# Shaping a minibinder against YjcF

The starting design is a 70-residue minibinder with four helices, and the calculation cannot say with confidence where it sits on its target, the putative N-acetyltransferase YjcF from Bacillaceae. Every structure and binding effect described here is computed, not measured.

Target sequence: MTIETIVAKTDEQIQDALKVRTEVFVVEQQISKDLEFDGLDNECFHFVAYDGEQPIAAGRLREIDSNGKVQRICVRKDYRGKQIGNDIMHLIHKTAKENGIHQLVLHAQESAIPFYEKLGYHISSEIFYEAGIPHAEMKITLI

Starting design: QSSNFRFLKTMLKNYAGYTDEDMAEIEKDYEDIKKDKNQKEAWKKFFEKYMGMVLTDEQAELLAEVFAKQ

Predicted starting complex, target first:
């Protein structure tokens, strides 16, 4: 099994990222479309991982001034626990640095906090609810 | 097109418990949706039938966009 993780450059690759997000956030997690699709996708870097032709993971990075907001990190159920999320995050960090972004922020679902902590993120808020799910803000400074 | 159905098959197997033996009927319904002039309603019926989901209009439009494109 050879997993390829890329920065999405074509409309087809962006659609593939959206397909994975739809499955994970809308079908699996039952998050409303209004919360998942906020009209900001055209302002973001998109990331997608492939197993052959099949998209299996996605993420997005939105530049805000000189900072970056990491959002929509998801992996299809069958591909979890295989470090594919790490691969997505590493490519996000590389892309951020290449674009002069050295401060990243994200809203982690509570269950994902340990994952981001292992990547060097630190909790920077109290728990809050987003889409009915408990989250914390987490931040990292990229070197 | 067939890549989109392959994606959908995996989703149905993971979340609705269908098997490979079920897929001929499901694929026929998928192909009929792609020909349907009312994509939104066709996707609503499909996901209600095979996933037990009641889709909002916005969810159905999204599914039409990401799964029925040529």
């Amino acid at each position: 099994m050879t997993i390829e993780t890329i920065v999405a450059k074509t409309d087809e690759q962006i659609q593939d990222a959206l397909k994975v997000r739809t499955e994970v956030f809308v079908v699996e997690q039952q998050i409303s479309k209004d919360l998942e699709f906020d009209g900001l996708d055209n302002e973001c870097f998109h990331f997608v991982a492939y197993d052959g032709e099949q998209p299996i993971a996605a993420g997005r990075l939105r530049e805000i001034d000189s900072n970056g907001k990491v959002q929509r990190i998801c992996v299809r159920k069958d591909y979890r626990g295989k470090q594919i999320g790490n691969d997505i995050m590493h490519l996000i960090h590389k892309t951020a640095k290449e674009n002069g972004i050295h401060q990243l922020v994200l809203h982690a679902q509570e269950s994902a906090i340990p994952f981001y902590e292992k990547l060097g993120y630190h909790i920077s808020s109290e728990i809050f609810y987003e889409a009915g799910i408990p989250h914390a803000e987490m931040k990292i400074t990229l070197i | 097109q067939s890549s989109n159905f392959r994606f959908l098959k995996t989703m149905l197997k993971n979340y609705a418990g269908y098997t490979d033996e079920d897929m001929a009927e499901i694929e026929k319904d998928y192909e009929d949706i792609k020909k349907d002039k009312n994509q939104k309603e066709a996707w609503k019926k499909f996901f209600e039938k095979y996933m037990g989901m009641v889709l909002t209009d916005e969810q159905a439009e999204l599914l039409a966009e990401v799964f029925a494109k040529q």

Each variant is built on the running best, initially the starting design, and compared with it. All changes are in the binder.

## 1. N14H

Binder N14, in helix 1, becomes histidine, exchanging an amide with no assignable target partner for an imidazole ring. The variant ranks about level with the start and is not kept. Its placement is just as uncertain, so contacts reveal nothing about the exchange.

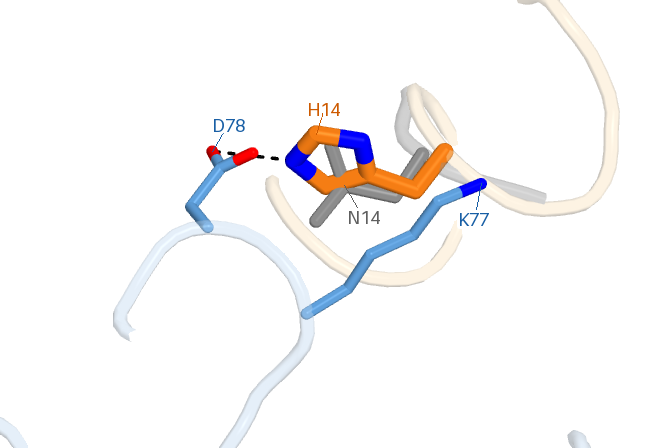
N14H with target K77 and D78; close-ups show the old side chain in gray, the new one in orange and target residues in blue. Throughout, dashed lines are the polar contacts of just the one model drawn; the text goes by what most predictions agree on, which may be fewer bonds.

## 2. V66E

V66E puts an acid in place of a helix 4 valine whose contacts are undefined. The calculation disfavors it. No reliable binding geometry emerges, though the cost may come from trading a nonpolar side chain for a charge that prefers water.

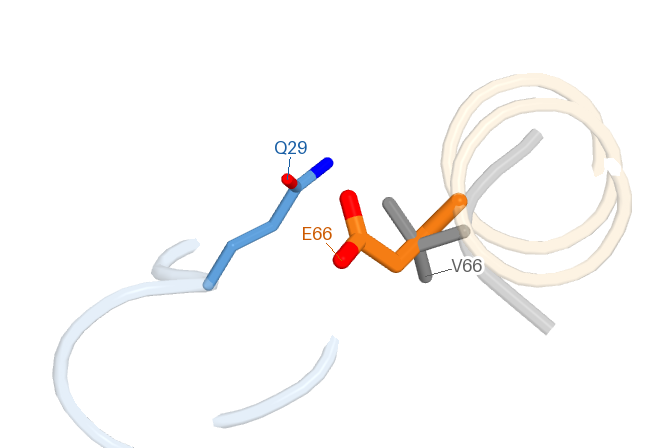
V66E with target Q29, the old binder superimposed on the new pose.

## 3. S3G

S3G removes the side chain of a serine early in helix 1, also without a known partner. Predicted binding is essentially unchanged, and the start remains the running best. The binder still has no settled position, and the hydroxyl seems to matter little here.

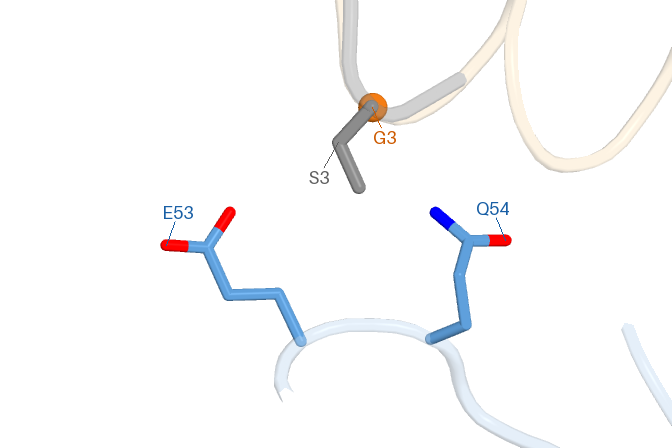
S3G with target E53 and Q54.

## 4. Y15N, Q59Y, F67Y

Y15N removes a ring from helix 1, while in helix 4 Q59Y adds one and F67Y adds a hydroxyl. None of the old residues has dependable contacts. This variant ranks lower. Its docking stays unresolved, and the three effects cannot be separated.

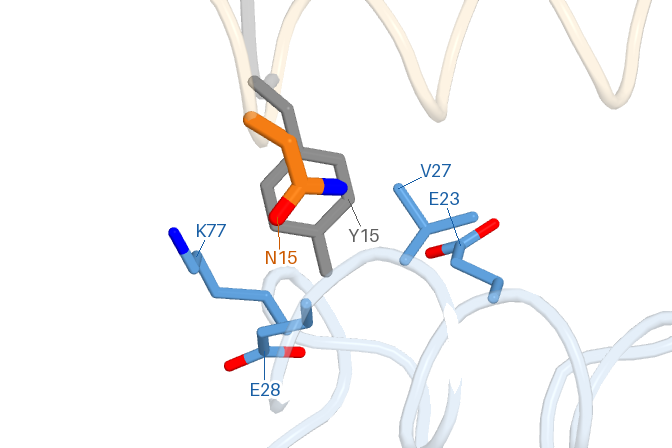
Y15N with target E23, V27, E28 and K77.

## 5. F7V

Binder F7, in helix 1 and without an established partner, shrinks to valine. The modelled interaction gets weaker. There are no trustworthy contacts to explain this, but valine offers less nonpolar surface and suits helices less well, and either could contribute.

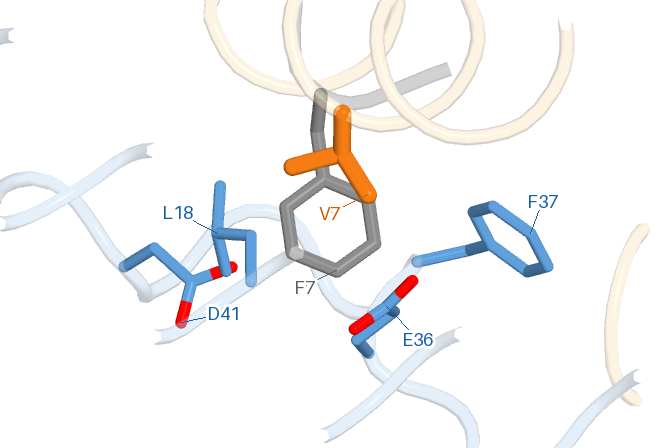
F7V with target L18, E36, F37 and D41, the old binder superimposed on the new pose.

## 6. R6L, M11S, L62I

R6L removes a charge from helix 1, M11S puts a small polar residue in the same helix, and L62I shifts a side-chain branch in helix 4. What the old residues touch is unknown. Together the changes are predicted to impair binding. With the placement still uncertain, no single cause stands out.

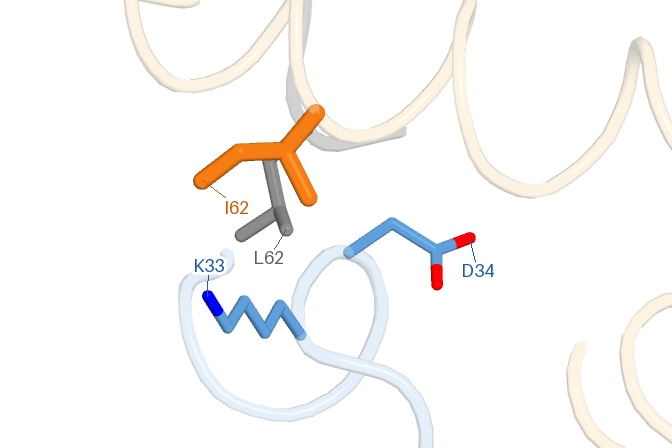
L62I with target K33 and D34, the old binder superimposed on the new pose.

## 7. S3P, E61D, F67W

S3P restricts the backbone early in helix 1, while E61D shortens an acid and F67W enlarges a ring in helix 4. Again the old residues have no definable contacts. The variant ranks higher and becomes the running best.

The binder now has a defined position. Its W67 lies against target K19 and E23, its P3 grazes target Q54, and its D61 makes no lasting contact. The broad indole may suit the hydrocarbon stems of those charged target residues, and proline may help set the start of the helix, but neither effect is isolated.

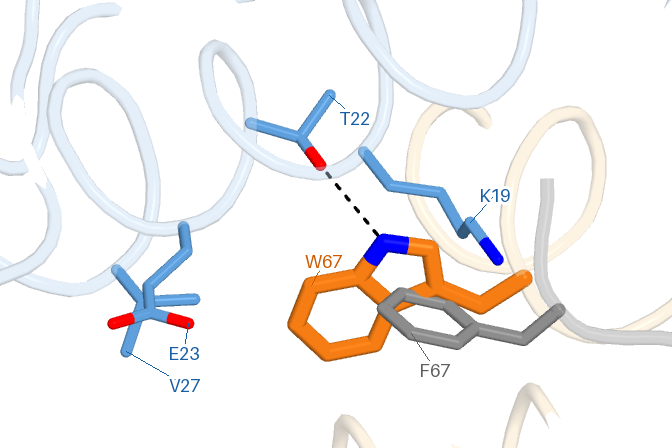
F67W with target K19, T22, E23 and V27.

## 8. L62I

Binder L62, which rests against target T22 from helix 4, becomes isoleucine. The change is disfavored by the calculation, and the placement becomes uncertain again. The two side chains are the same size, so branching next to the backbone may fit this particular arrangement less well.

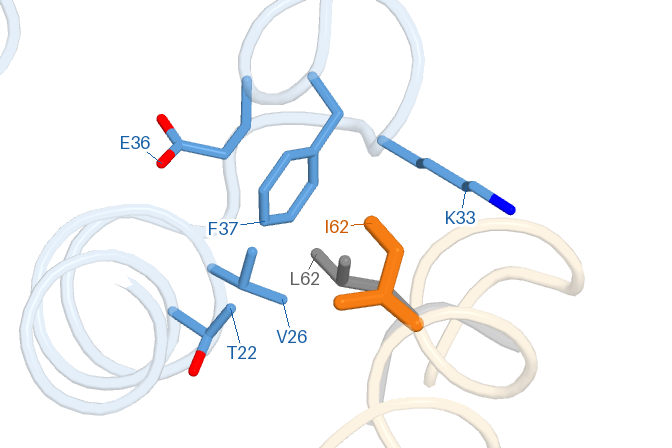
L62I with target T22, V26, K33, E36 and F37, the variant overlaid on the earlier pose.

## 9. K9E, D22E, Q39T

K9E reverses a charge in helix 1, D22E lengthens an acid in helix 2, and Q39T shortens a loop residue. None of the three originals touches the target consistently. The modelled interaction gets much weaker, and the binder loses its defined position. Direct contacts do not explain this, although the charge reversal could disturb the binder's own helices or its approach to an acidic target surface.

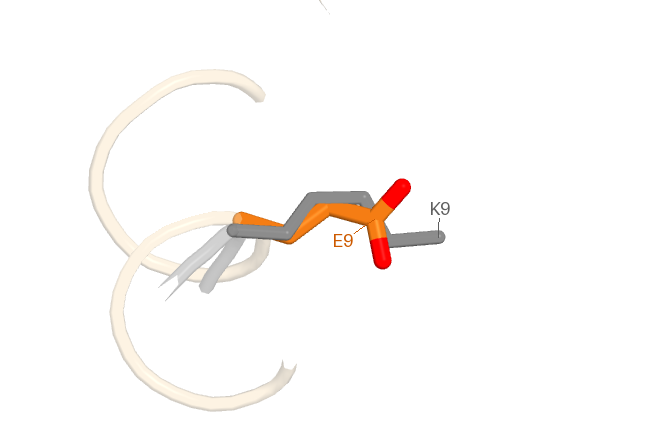
K9E overlaid on the earlier pose, with no target residue near enough to draw.

## 10. L62F, E65R, V66I

L62F, E65R and V66I all fall in helix 4. Beforehand, binder L62 meets target T22, binder V66 meets target L18 and K19, and binder E65 has no regular partner. The variant ranks far lower and cannot be placed reliably. Added bulk at two contact positions may crowd the interface, though the reversed charge could also matter.

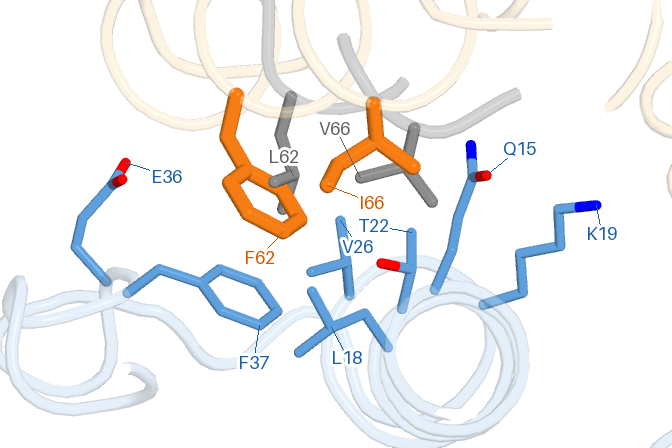
L62F and V66I with target residues including L18, K19, T22 and F37.

## 11. N4D, L62I, E65M

N4D puts a charge on a helix 1 residue that hydrogen-bonds to target K19. In helix 4, L62I reshapes the side chain lying on target T22, and E65M replaces an acid with no stable contact. The combination is predicted to improve binding, and all three changes are carried forward.

Binder D4 forms a salt bridge with target K19, although it also lies near the like charge of target D16. Binder I62 now meets target K33 and F37, and binder M65 brushes target Q15. Helix 1 adjusts too: its P3 reaches target E53, its F7 gains a backbone hydrogen bond to target Q54, and its Y15 takes over from M11 against target V27. Binder Y15 gives up a hydrogen bond to target E23 and contact with target K77.

The salt bridge is a plausible source of the gain. Since L62I alone ranks lower, its companions probably either outweigh it or allow a fit that accommodates it.

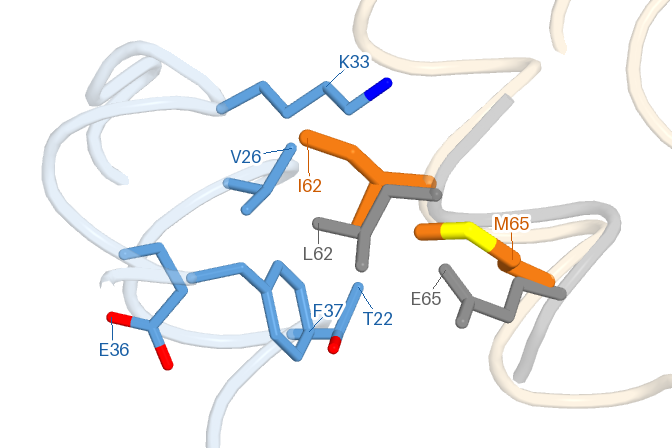
L62I and E65M with target T22, V26, K33, E36 and F37.

## 12. E48K

E48K reverses the charge of a helix 3 residue that has no persistent target contact. The calculation disfavors it. The lysine finds no partner either, while binder M11 regains target V27 and binder V66 loses target F37. The effect is presumably indirect, perhaps through charge interactions within the binder.

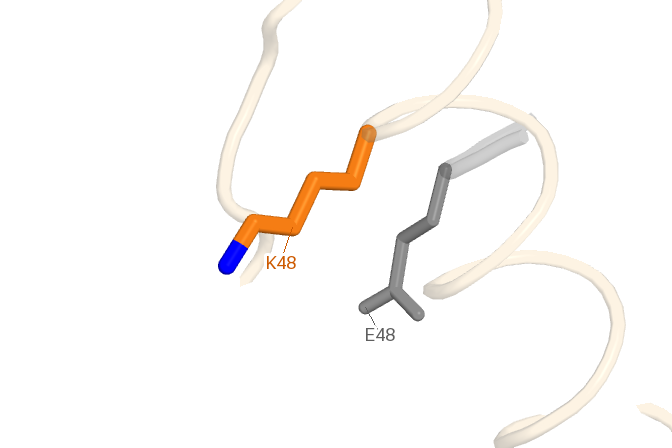
E48K, with no target residue near enough to draw.

## 13. F7A, N14A, L55M

F7A and N14A trim two helix 1 side chains, and L55M alters a loop residue with no steady partner. Binder F7 nestles among target K19, V20, E23, P55 and R76, with backbone hydrogen bonds to target Q54 and R76. Binder N14 lies against target K77 and hydrogen-bonds to target D78.

The modelled interaction becomes far weaker, with no dependable docking. Alanine can neither fill the ring's space nor supply the amide's hydrogen bond, so both losses are likely contributors, in unknown proportion.

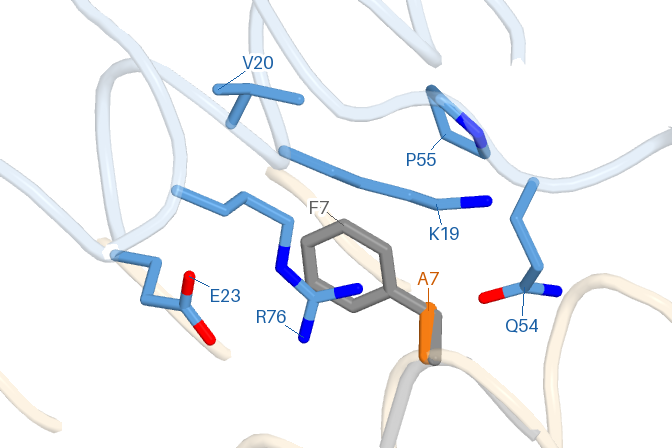
F7A with target K19, V20, E23, Q54, P55 and R76, the variant overlaid on the earlier pose.

## 14. N14Y

N14Y places a phenol where the binder's small amide meets target K77 and D78. This is predicted to impair binding severely, and the position on the target becomes unclear. Tyrosine can donate a hydrogen bond, but its hydroxyl probably extends too far to reproduce the one to target D78.

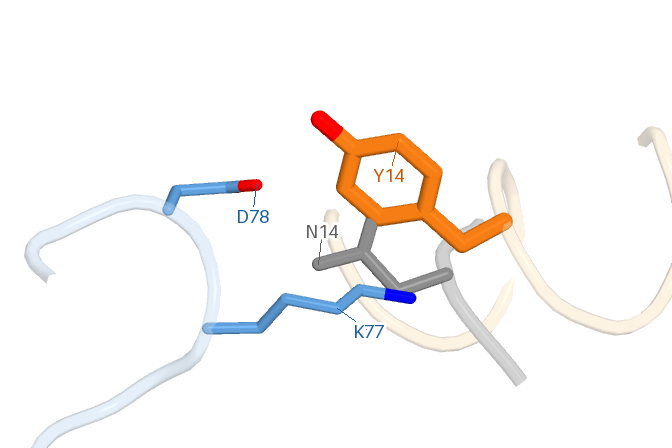
N14Y with target K77 and D78, the variant overlaid on the earlier pose.

## 15. R6M, L63F, V66T

R6M replaces a helix 1 arginine that forms a salt bridge with target E53 and leans on target Q54. In helix 4, L63F enlarges a residue touching target T22 and V27. V66T adds polarity to one that touches target L18, K19 and F37 and makes a backbone hydrogen bond to target Q15. The variant ranks lower.

Binder M6 only skims target Q54, binder F63 keeps the same partners, and binder T66 retains just target L18. Elsewhere, binder M11, Y15 and W67 pick up target V27, K77 and E23 respectively, and binder D4 and E58 escape the nearby target acids D16 and D34. The losses at positions 6 and 66 may outweigh these gains.

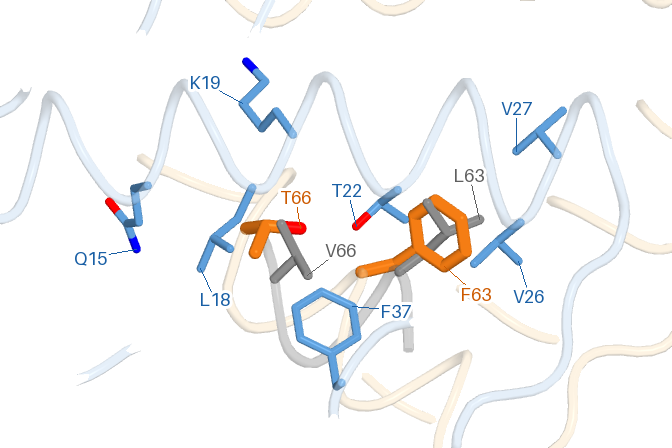
V66T and L63F with target residues including L18, K19, T22, V27 and F37.

## 16. P3L, D4Y, K69P

P3L replaces a proline that touches target E53 and shares a backbone hydrogen bond with target Q54. D4Y replaces the acid paired with target K19, and K69P alters a tail residue without a consistent contact. The calculation strongly disfavors the set and no longer settles on a placement. Losing the salt bridge and loosening the start of helix 1 are both possible causes.

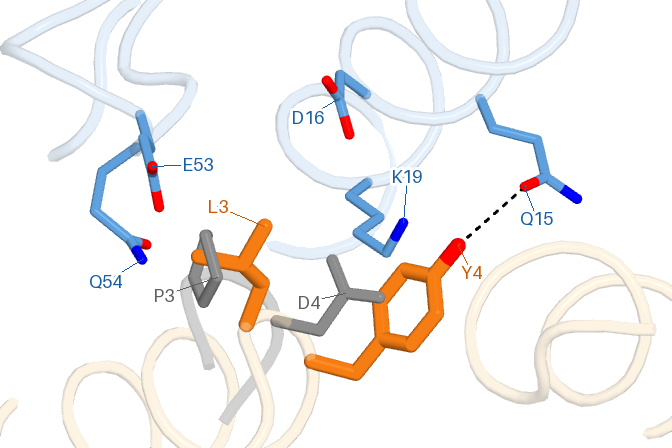
P3L and D4Y with target Q15, D16, K19, E53 and Q54.

## 17. N14Q

N14Q keeps the binder amide that meets target K77 and D78 but extends it by one methylene. The variant ranks far lower, and its docking is uncertain. As with tyrosine, the result suggests that reach matters. Histidine's neutral result comes from the starting design, which may have had no settled contact to lose.

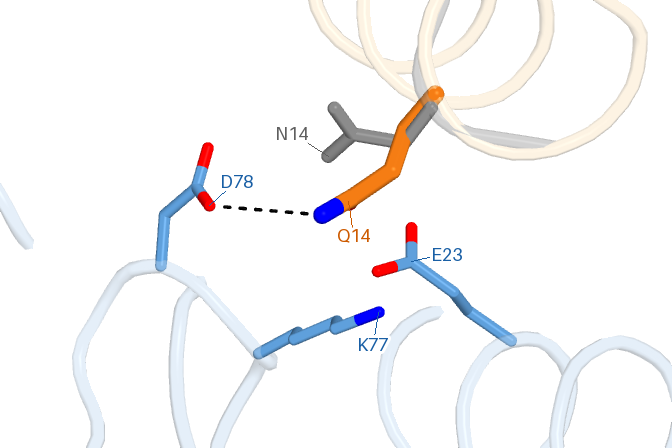
N14Q with target E23, K77 and D78.

## 18. F7L, Y15F, L63A

F7L removes the ring lodged among target K19, V20, E23, P55 and R76. Y15F takes the hydroxyl from a residue that lies along target E23, V27 and E28 and hydrogen-bonds to the last of these. L63A cuts back the side chain on target T22 and V27.

The modelled interaction weakens sharply, leaving no reliable geometry. Each change takes something from a different contact patch, so the damage may be cumulative.

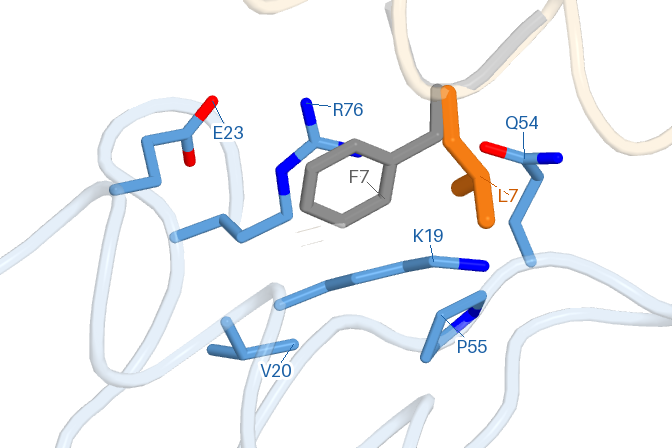
F7L with target K19, V20, E23, Q54, P55 and R76, the variant overlaid on the earlier pose.

## 19. Q39T

Binder Q39, a loop residue with no sustained target contact, becomes threonine. The change is strongly favored by the calculation and is kept.

The threonine has no steady partner either. However, binder Y15 gains target K77, binder V66 gains target T22, and binder E58 is no longer close to the like charge of target D34. These shifts do not readily explain so large a gain; threonine may restrain the loop and so position the helices better. Its presence in variant 9 suggests that the loss there comes from the accompanying changes or the different background.

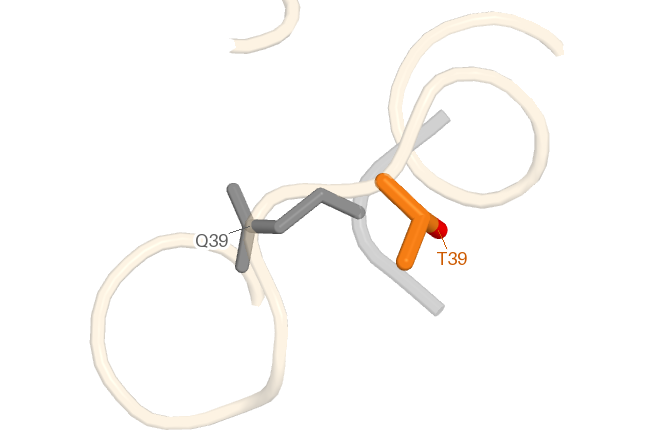
Q39T, with no target residue near enough to draw.

## The resulting design

Variant 19 is the overall best. It carries S3P, N4D, Q39T, E61D, L62I, E65M and F67W, ranks far higher than the start, and has a confidently predicted interface.

Final design: QSPDFRFLKTMLKNYAGYTDEDMAEIEKDYEDIKKDKNTKEAWKKFFEKYMGMVLTDEQADILAMVWAKQ

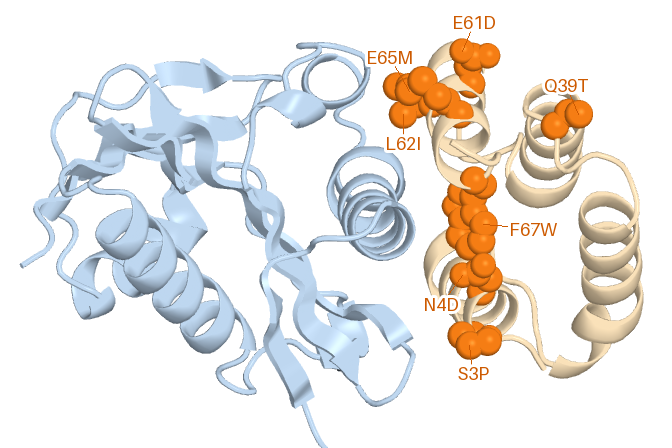
The whole final complex, with the target in pale blue, the binder in pale orange and side chains that differ from the start as orange spheres.

## What YjcF wants from a binder

The predictions favor a binder whose helices 1 and 4 lie against the helical stretch from target Q15 to E28, with helix 1 also reaching target E53 to P55 and R76 to D78.

In helix 1, they favor phenylalanine at binder position 7, where it meets target V20, P55 and the surrounding long side chains. Asparagine at 14, hydrogen-bonded to target D78, has the clearest support from single changes. Proline at 3, an acid at 4 facing target K19, arginine at 6 and tyrosine at 15 facing target E28 also appear useful, though they are tested in combinations.

In helix 4, the favored face is nonpolar: binder L63 against target V26 and V27, binder V66 against target L18, K19 and T22, and binder W67 against target K19. Binder I62 ends up beside target E36, but isoleucine there shows no benefit of its own. Away from the interface, threonine at binder position 39 is strongly favored in the final background.

The predictions argue against shrinking binder F7, lengthening N14 to glutamine or tyrosine, and making V66 polar. They also counsel caution with charge reversals, which can impair modelled binding even at a position such as binder E48 that has no lasting contact with the target.